Interviewer: The target is a SnoaL-like domain protein from Pseudomonadota.

Its sequence is: MNFAEANKQLVREAFRPWEAGDSGPLFELIAEDVLWTVIGSTPASGVFHSKRALIDNAFAPLLDSLEDGLKTTFVDLAAEGEKVFLRFESTGHALNGVEYKQAYCWAMVMRDAKIVEITAYLDTDLLARVFA

The starting minibinder is: DKAEEIRERYREAKREAREAYREVKEALKSGGGDKEEAEKLLKDLENAIIALAFGNYDAELAKYLEENQ

Backbone model:
């Protein structure tokens, strides 16, 4: 089996419901003990060693700062070996008035049909402004 | 008017999920109660936080308007 092709299909299909507002299938692909890096020096940036740590230190604070949920749109993806690079965009509004028009690239490592590593690249200036 | 009602329900769901999440985490830290049940509830709340943060508000509103036109 070609791991890159299989992993691309898993990610693409799991992402499809997210565009309709259901991020559940994609997040179910992410291992509980994922190594997740959010780049930068924002309040949500860091290296997290589990999904729970990421939620505690990044997602929950972000949710607290948002007026609405984020609308998410697929851009593209590519894979080689165990690596998958997923590009997507998320838009919404922060409670402090910032228009959150974010562009993401998740550099992922997949093993056994699970995402075990993520480095999230994004506009860190924009993310920091959400928390200002 | 209906859009604002949906947004208000979203804000209330967010507040309730975050409050419950903080309370269950504190209970786990102090070691009181049934750890296994608290851990299960915490995982449900983690999934709710993900869903609320990364749910597509525009798709929900569009679906509502389509169903109620």
């Amino acid at each position: 089996m070609n791991f890159a092709e299989a992993n691309k299909q898993l990610v693409r299909e799991a992402f499809r419901p997210w565009e309709a507002g259901d991020s559940g299938p994609l997040f179910e692909l992410i291992a509980e003990d994922v190594l997740w890096t959010v780049i930068g020096s924002t309040p949500a940036s860091g290296v997290f060693h589990s999904k729970r740590a990421l939620i505690d230190n990044a997602f929950a604070p972000l949710l607290d700062s948002l007026e609405d949920g984020l609308k998410t749109t697929f851009v593209d993806l590519a894979a080689e070996g165990e690596k998958v690079f997923l590009r997507f965009e998320s838009t919404g509004h922060a409670l402090n008035g910032v228009e959150y028009k974010q562009a993401y690239c998740w550099a992922m490592v997949m093993r056994d049909a699970k995402i075990v590593e993520i480095t999230a690249y994004l506009d860190t200036d924009l993310l920091a402004r959400v928390f200002a | 008017d209906k859009a604002e009602e949906i947004r208000e329900r979203y804000r209330e769901a967010k507040r309730e999920a975050r409050e419950a999440y903080r309370e269950v985490k504190e209970a786990l830290k102090s070691g009181g109660g049934d750890k296994e049940e608290a851990e299960k509830l915490l995982k449900d709340l983690e999934n709710a936080i993900i869903a609320l943060a990364f749910g597509n508000y525009d798709a929900e509103l569009a679906k509502y308007l389509e169903e109620n036109q």

Designer: Every structure and outcome here comes from computation, with nothing measured in an assay.

Interviewer: What does Arg18Lys+Ala53Asn do to the binder?

Designer: It is predicted to impair binding. Lys18 keeps the salt bridge to target Asp64 but loses target Ala60. Asn53 adds hydrogen bonds to the backbone of target Phe59 and Leu63, though burying an amide among hydrophobic residues may cost more than they repay. Either mutation could be responsible.

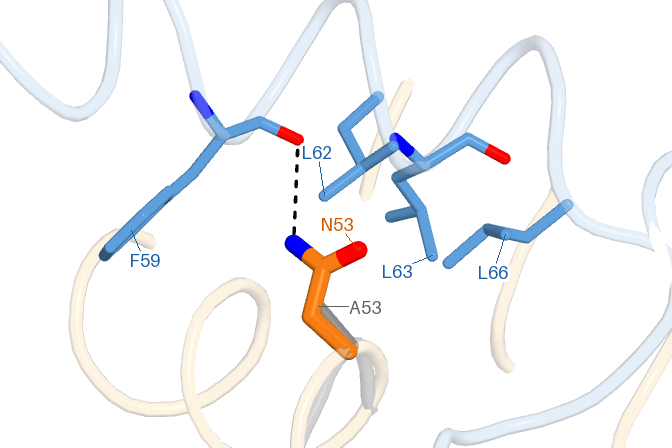
Ala53Asn, with the old side chain gray, the new one orange, and target Phe59, Leu62, Leu63 and Leu66 blue. These views use one predicted model apiece and draw its polar contacts as dashes; some don't hold up in repeat predictions, and the text doesn't count them.

Interviewer: And Tyr21Lys, in the first helix?

Designer: That mutant ranks far lower than the parent. Tyr21 lies against target Asp56 and hydrogen-bonds to it. Lysine could in principle pair with that acid, but the mutant has no reliable placement, suggesting that charge cannot replace the ring and hydroxyl.

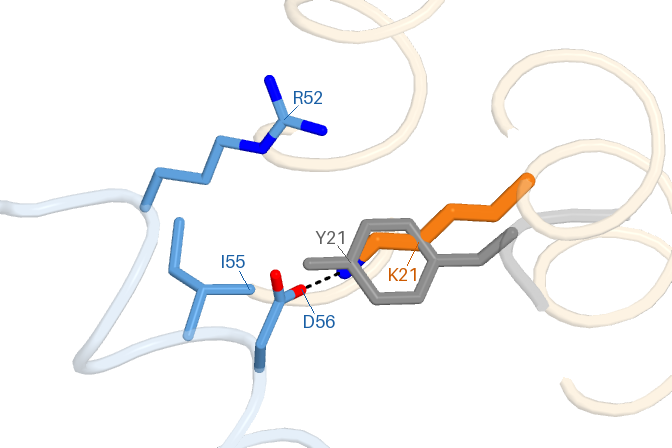
Tyr21Lys beside target Arg52, Ile55 and Asp56.

Interviewer: What about Leu42Gln+Phe54Ser, in the second helix?

Designer: The modelled interaction gets much weaker. In the parent, Leu42 rests on target Arg52, while Phe54 nestles among target Trp18, Phe27, Phe59 and Leu70. Both replacements are polar and probably sacrifice hydrophobic packing, although their contacts are uncertain.

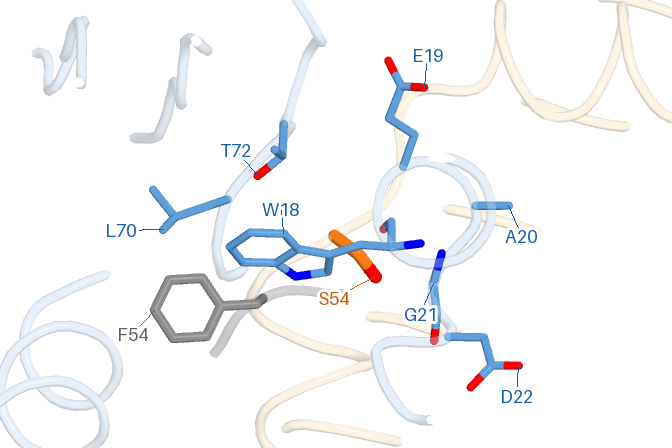
Phe54Ser near target Trp18, Gly21, Leu70 and Thr72.

Interviewer: How does Phe54Gly fare alone?

Designer: It is expected to be a much weaker binder. The predicted arrangement is unreliable, but glycine has no side chain to offer the target's aromatic cluster and also tends to loosen helices. I infer that the phenyl ring is an anchor.

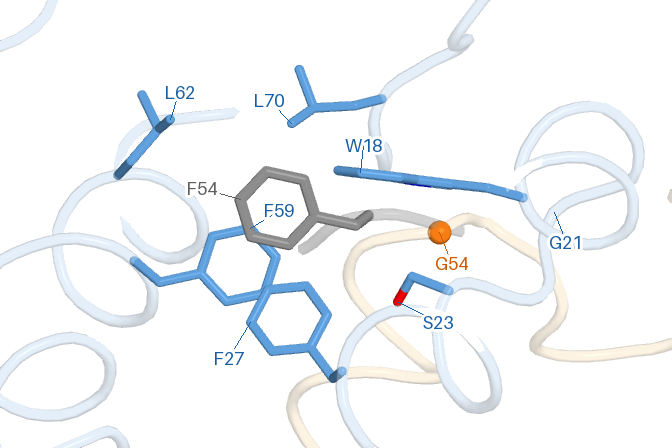
Phe54Gly amid target Trp18, Phe27, Phe59 and Leu70.

Interviewer: What happens with Glu39Tyr+Ala53Phe?

Designer: It ranks lower. Glu39 forms a salt bridge with target Arg52, which Tyr39 only grazes. Phe53 extends beyond alanine's contact with target Leu63 to Phe59, Leu62, Leu66 and Leu70, but binder Ile49 loses its hold on Leu63. The missing bridge, crowding by the ring, or both may outweigh the extra packing.

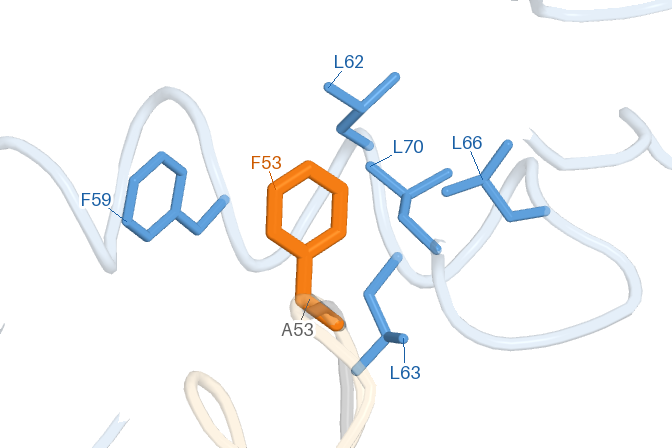
Ala53Phe among target Phe59, Leu62, Leu63, Leu66 and Leu70.

Interviewer: And Glu39Asp+Leu42Glu?

Designer: This pair is predicted to impair binding. Both original residues contact target Arg52. Aspartate may be too short for the salt bridge, and glutamate offers less hydrophobic surface than leucine, but the modelled complex is too uncertain to settle either idea.

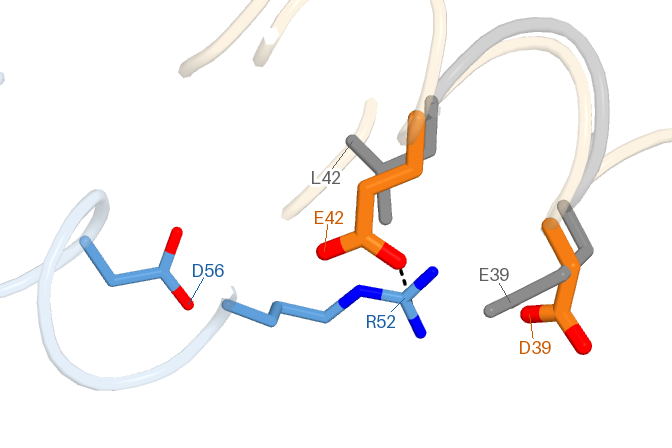
Glu39Asp+Leu42Glu with target Arg52 and Asp56.

Interviewer: What does Asn56Gln+Ala59Leu do?

Designer: It ranks about level, so the parent stays. In the binder's loop, Gln56 skims target Gly21 just as asparagine does. Leu59, in the third helix, gains packing against target Ala20 and Gly21, apparently to little benefit.

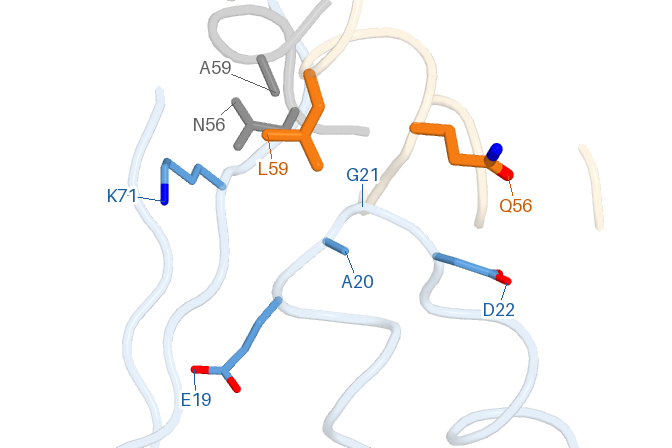
Asn56Gln+Ala59Leu near target Ala20 and Gly21, with the old binder laid onto the new pose.

Interviewer: How about Lys14Asn?

Designer: The modelled interaction becomes far weaker. Lys14 reaches from the first helix across target Leu63 and hydrogen-bonds to the backbone of Leu63 and Leu66. Asparagine is probably too short to do this, though the mutant cannot be placed with confidence.

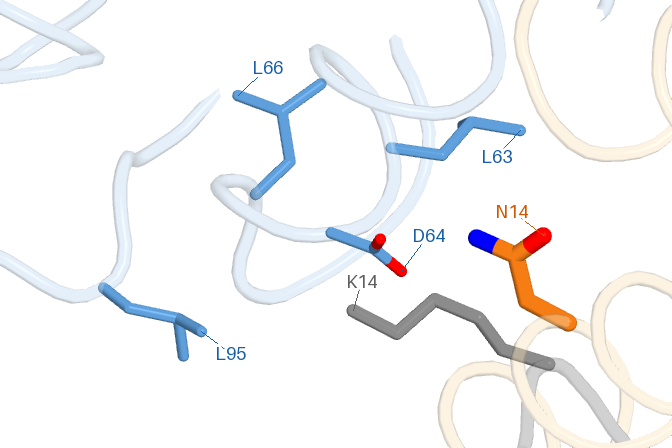
Lys14Asn beside target Leu63, Asp64 and Leu66.

Interviewer: And Arg18Tyr+Asp58Tyr?

Designer: That is expected to be a weaker binder. Tyr18 still touches target Ala60 and Asp64, but gives up the Asp64 salt bridge and the Leu63 contact. Tyr58 spreads from target Lys71 onto Gly69 and Leu70. The lost charge pair is a plausible cause, but the mutations are not separated.

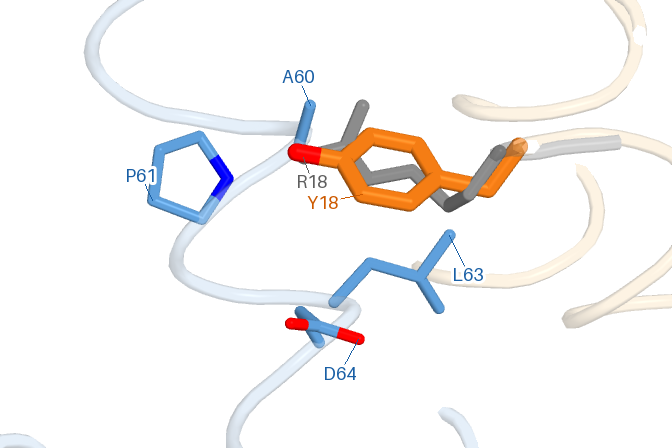
Arg18Tyr with target Ala60, Pro61, Leu63 and Asp64.

Interviewer: What comes of Tyr10Trp+Glu60Pro?

Designer: It is predicted to improve binding and becomes the parent. In the first helix, Tyr10 lies on target Asp68 and Gly69, hydrogen-bonding to the latter's backbone. Trp10 trades that bond for broader coverage, adding target Leu63, Leu66 and Glu67. Binder Lys14 also gains a hydrogen bond to the backbone of target Asp64, and binder Ile49 reaches target Phe59. Pro60 makes no lasting contact, so the larger ring is the likelier contributor, though proline could act indirectly.

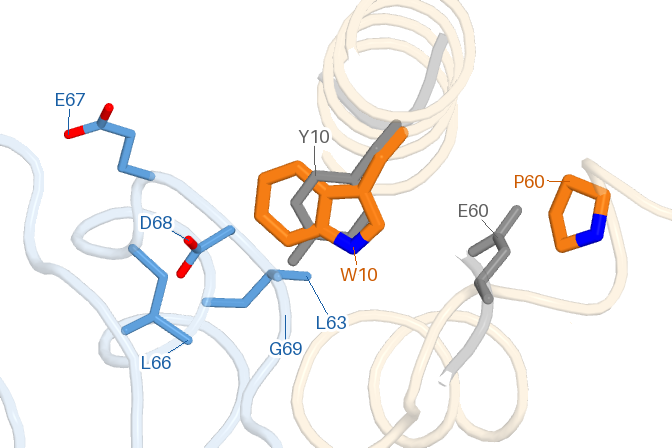
Tyr10Trp+Glu60Pro with target Leu63, Leu66, Glu67, Asp68 and Gly69.

Interviewer: On that parent, what does Leu42Tyr+Phe54Ala do?

Designer: It ranks far lower. Tyr42 stays against target Arg52 and adds a hydrogen bond to Asp56, which loses its salt bridge with binder Lys25. Ala54 retains target Trp18 but no longer reaches Phe59 or Leu70. That fits the need for a large anchor suggested by Phe54Gly.

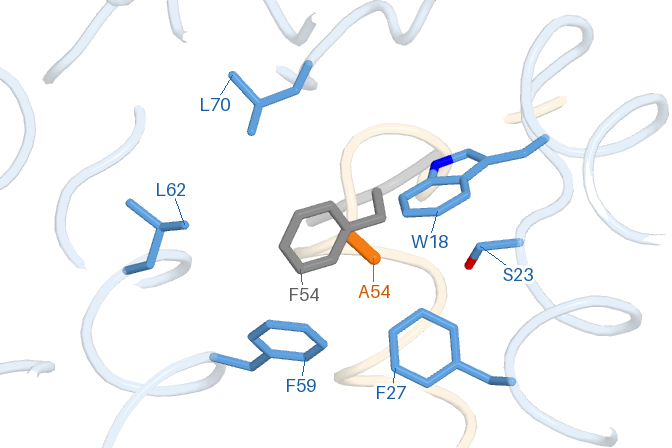
Phe54Ala amid target Trp18, Phe27, Phe59 and Leu70.

Interviewer: And Arg18Phe?

Designer: It is predicted to impair binding severely. Arginine lays its chain along target Ala60 and Leu63 and pairs its charged tip with Asp64. The new contacts are unclear, but phenylalanine cannot form that pair. Since the mutant containing Lys18 also ranks lower, arginine's shape may matter alongside its charge.

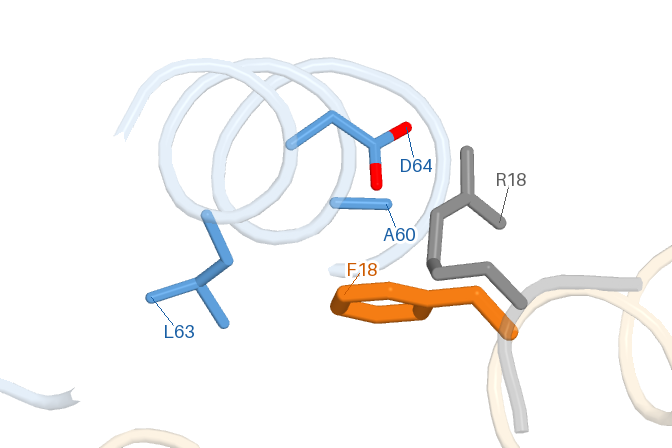
Arg18Phe beside target Ala60, Leu63 and Asp64.

Interviewer: What about Ser30Lys+Asn56Gly?

Designer: Predicted binding is essentially unchanged, and neither mutation is kept. Binder position 30 has no consistent partner either way. Gly56 loses asparagine's packing against target Gly21 but preserves the hydrogen bond between their backbones, which needs no side chain.

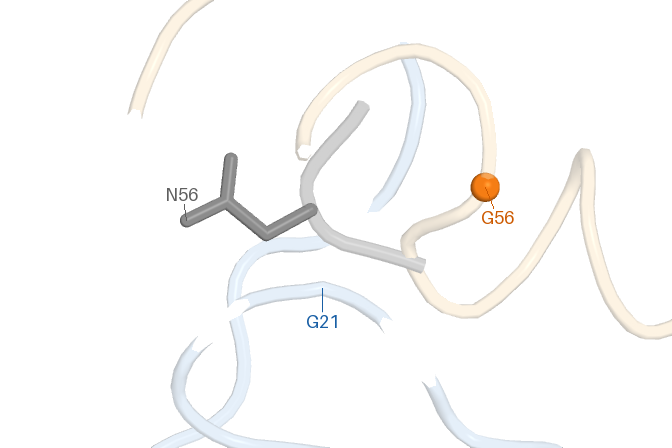
Asn56Gly near target Gly21, with the old binder laid onto the new pose.

Interviewer: How does Glu39Lys fare?

Designer: It is expected to be a far weaker binder. The salt bridge to target Arg52 disappears, Lys39 finds no stable partner, and binder Ile49 slips off target Phe59. Putting a positive charge where an acid meets arginine is the likely problem.

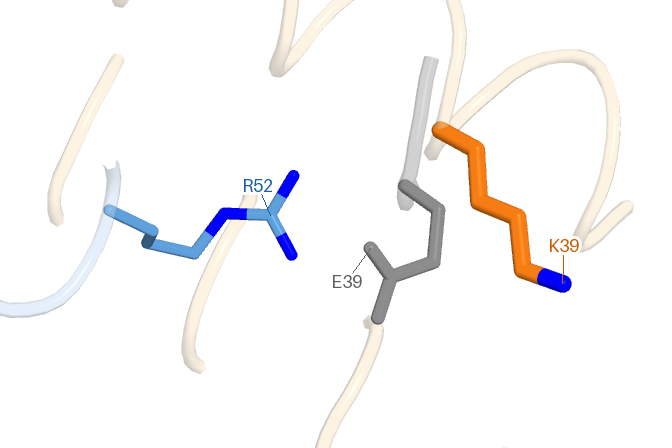
Glu39Lys with target Arg52.

Interviewer: And Glu46Asp+Phe54Arg?

Designer: The modelled interaction gets much weaker. Glu46 lies against target Ile55 and forms another salt bridge to Arg52. Aspartate shortens that reach, while Arg54 would bring charge into the target's aromatic cluster. Both explanations are tentative, as no dependable binding geometry emerges.

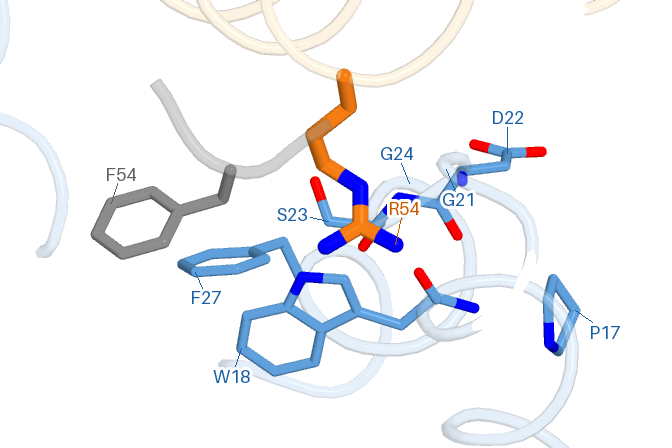
Phe54Arg near target Trp18, Ser23 and Phe27, with the mutant laid onto the parent's pose.

Interviewer: What does Trp10Tyr+Ile49Leu give?

Designer: A mutant that ranks lower. Tyr10 stays on the target loop from Glu67 to Gly69 but loses Leu63 and Leu66. Where Ile49 meets target Ile55, Phe59, Ala60 and Leu63, Leu49 keeps only Leu63. Binder Lys14 and Arg18 also lose contacts, although binder Arg7 picks up target Glu67. Packing thins at both mutated sites, so neither takes sole blame.

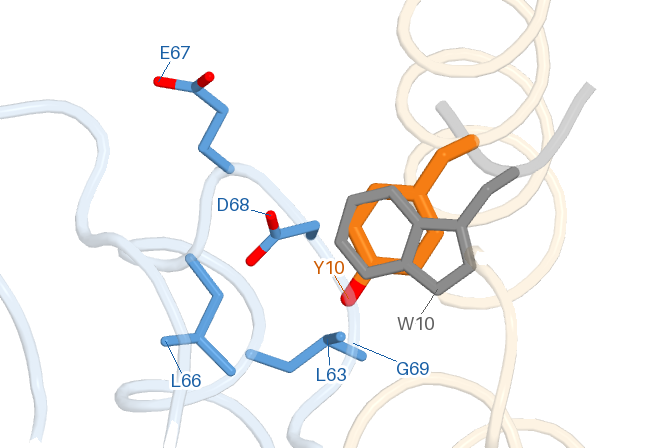
Trp10Tyr beside target Leu63, Leu66, Glu67, Asp68 and Gly69.

Interviewer: How about Ala53Leu?

Designer: It is expected to be a stronger binder and is carried forward. Leu53 keeps alanine's contact with target Leu63 and its backbone hydrogen bond to Leu70, while adding packing against target Phe59, Leu62 and Leu70. Binder Phe54 gains target Phe27 but loses a backbone hydrogen bond to Trp18. Leucine seems to fill hydrophobic space that alanine leaves empty.

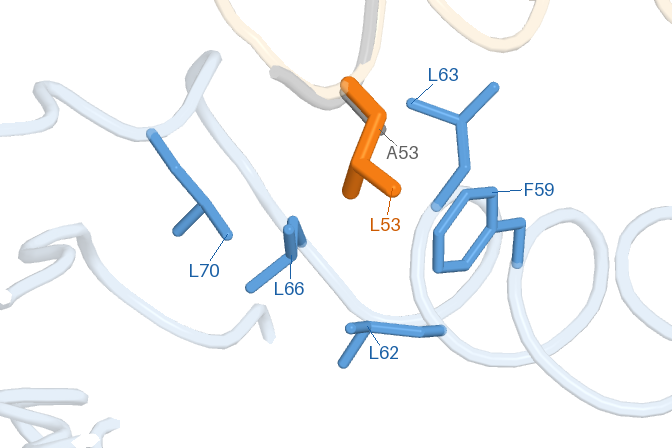
Ala53Leu among target Phe59, Leu62, Leu63, Leu66 and Leu70.

Interviewer: And Arg7Lys?

Designer: It ranks about the same, so the parent stands. Neither side chain engages the target consistently. The salt bridge between binder Lys43 and target Glu32 drops out, suggesting that it contributes little.

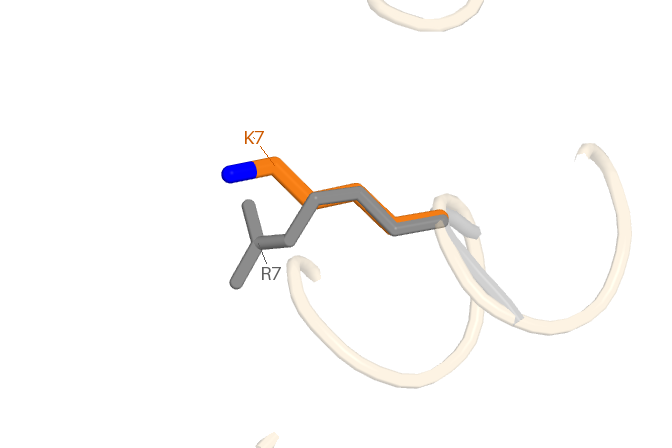
Arg7Lys, with no target residue close enough to draw.

Interviewer: Which design comes out best overall?

Designer: The one carrying Tyr10Trp+Ala53Leu+Glu60Pro, which ranks far higher than the start.

Its sequence is: DKAEEIRERWREAKREAREAYREVKEALKSGGGDKEEAEKLLKDLENAIIALLFGNYDAPLAKYLEENQ

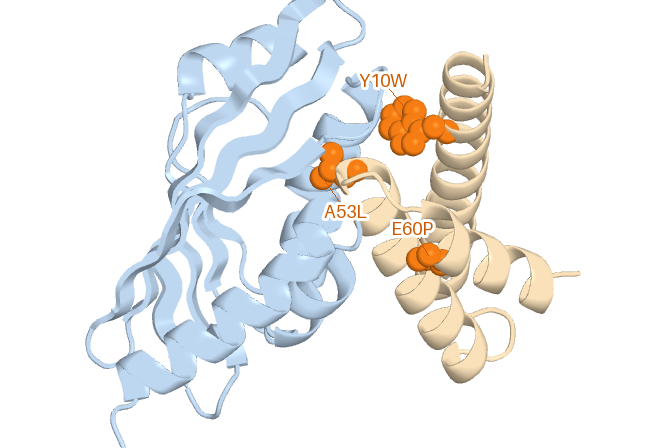
The final complex, with the target pale blue, the binder pale orange, and side chains that differ from the start as orange spheres.

Interviewer: What does this target want from a binder?

Designer: The predictions favor a hydrophobic center on the binder's second helix: Phe54 against target Trp18, Phe27, Phe59 and Leu70, leucine at 53 beside target Leu62 and Leu63, and isoleucines at 49 and 50 around target Ile55. On the first helix, they favor tryptophan at 10 over the target loop, in a design that also carries Pro60.

Around that center, they prefer long polar side chains: Lys14 for the target backbone, Arg18 for target Asp64, Tyr21 and Lys25 for target Asp56, and Glu39 and Glu46 for target Arg52. They argue against shrinking or charging binder position 54, reversing the charge at 39, shortening 14, putting lysine at 21, or placing an aromatic ring at 18.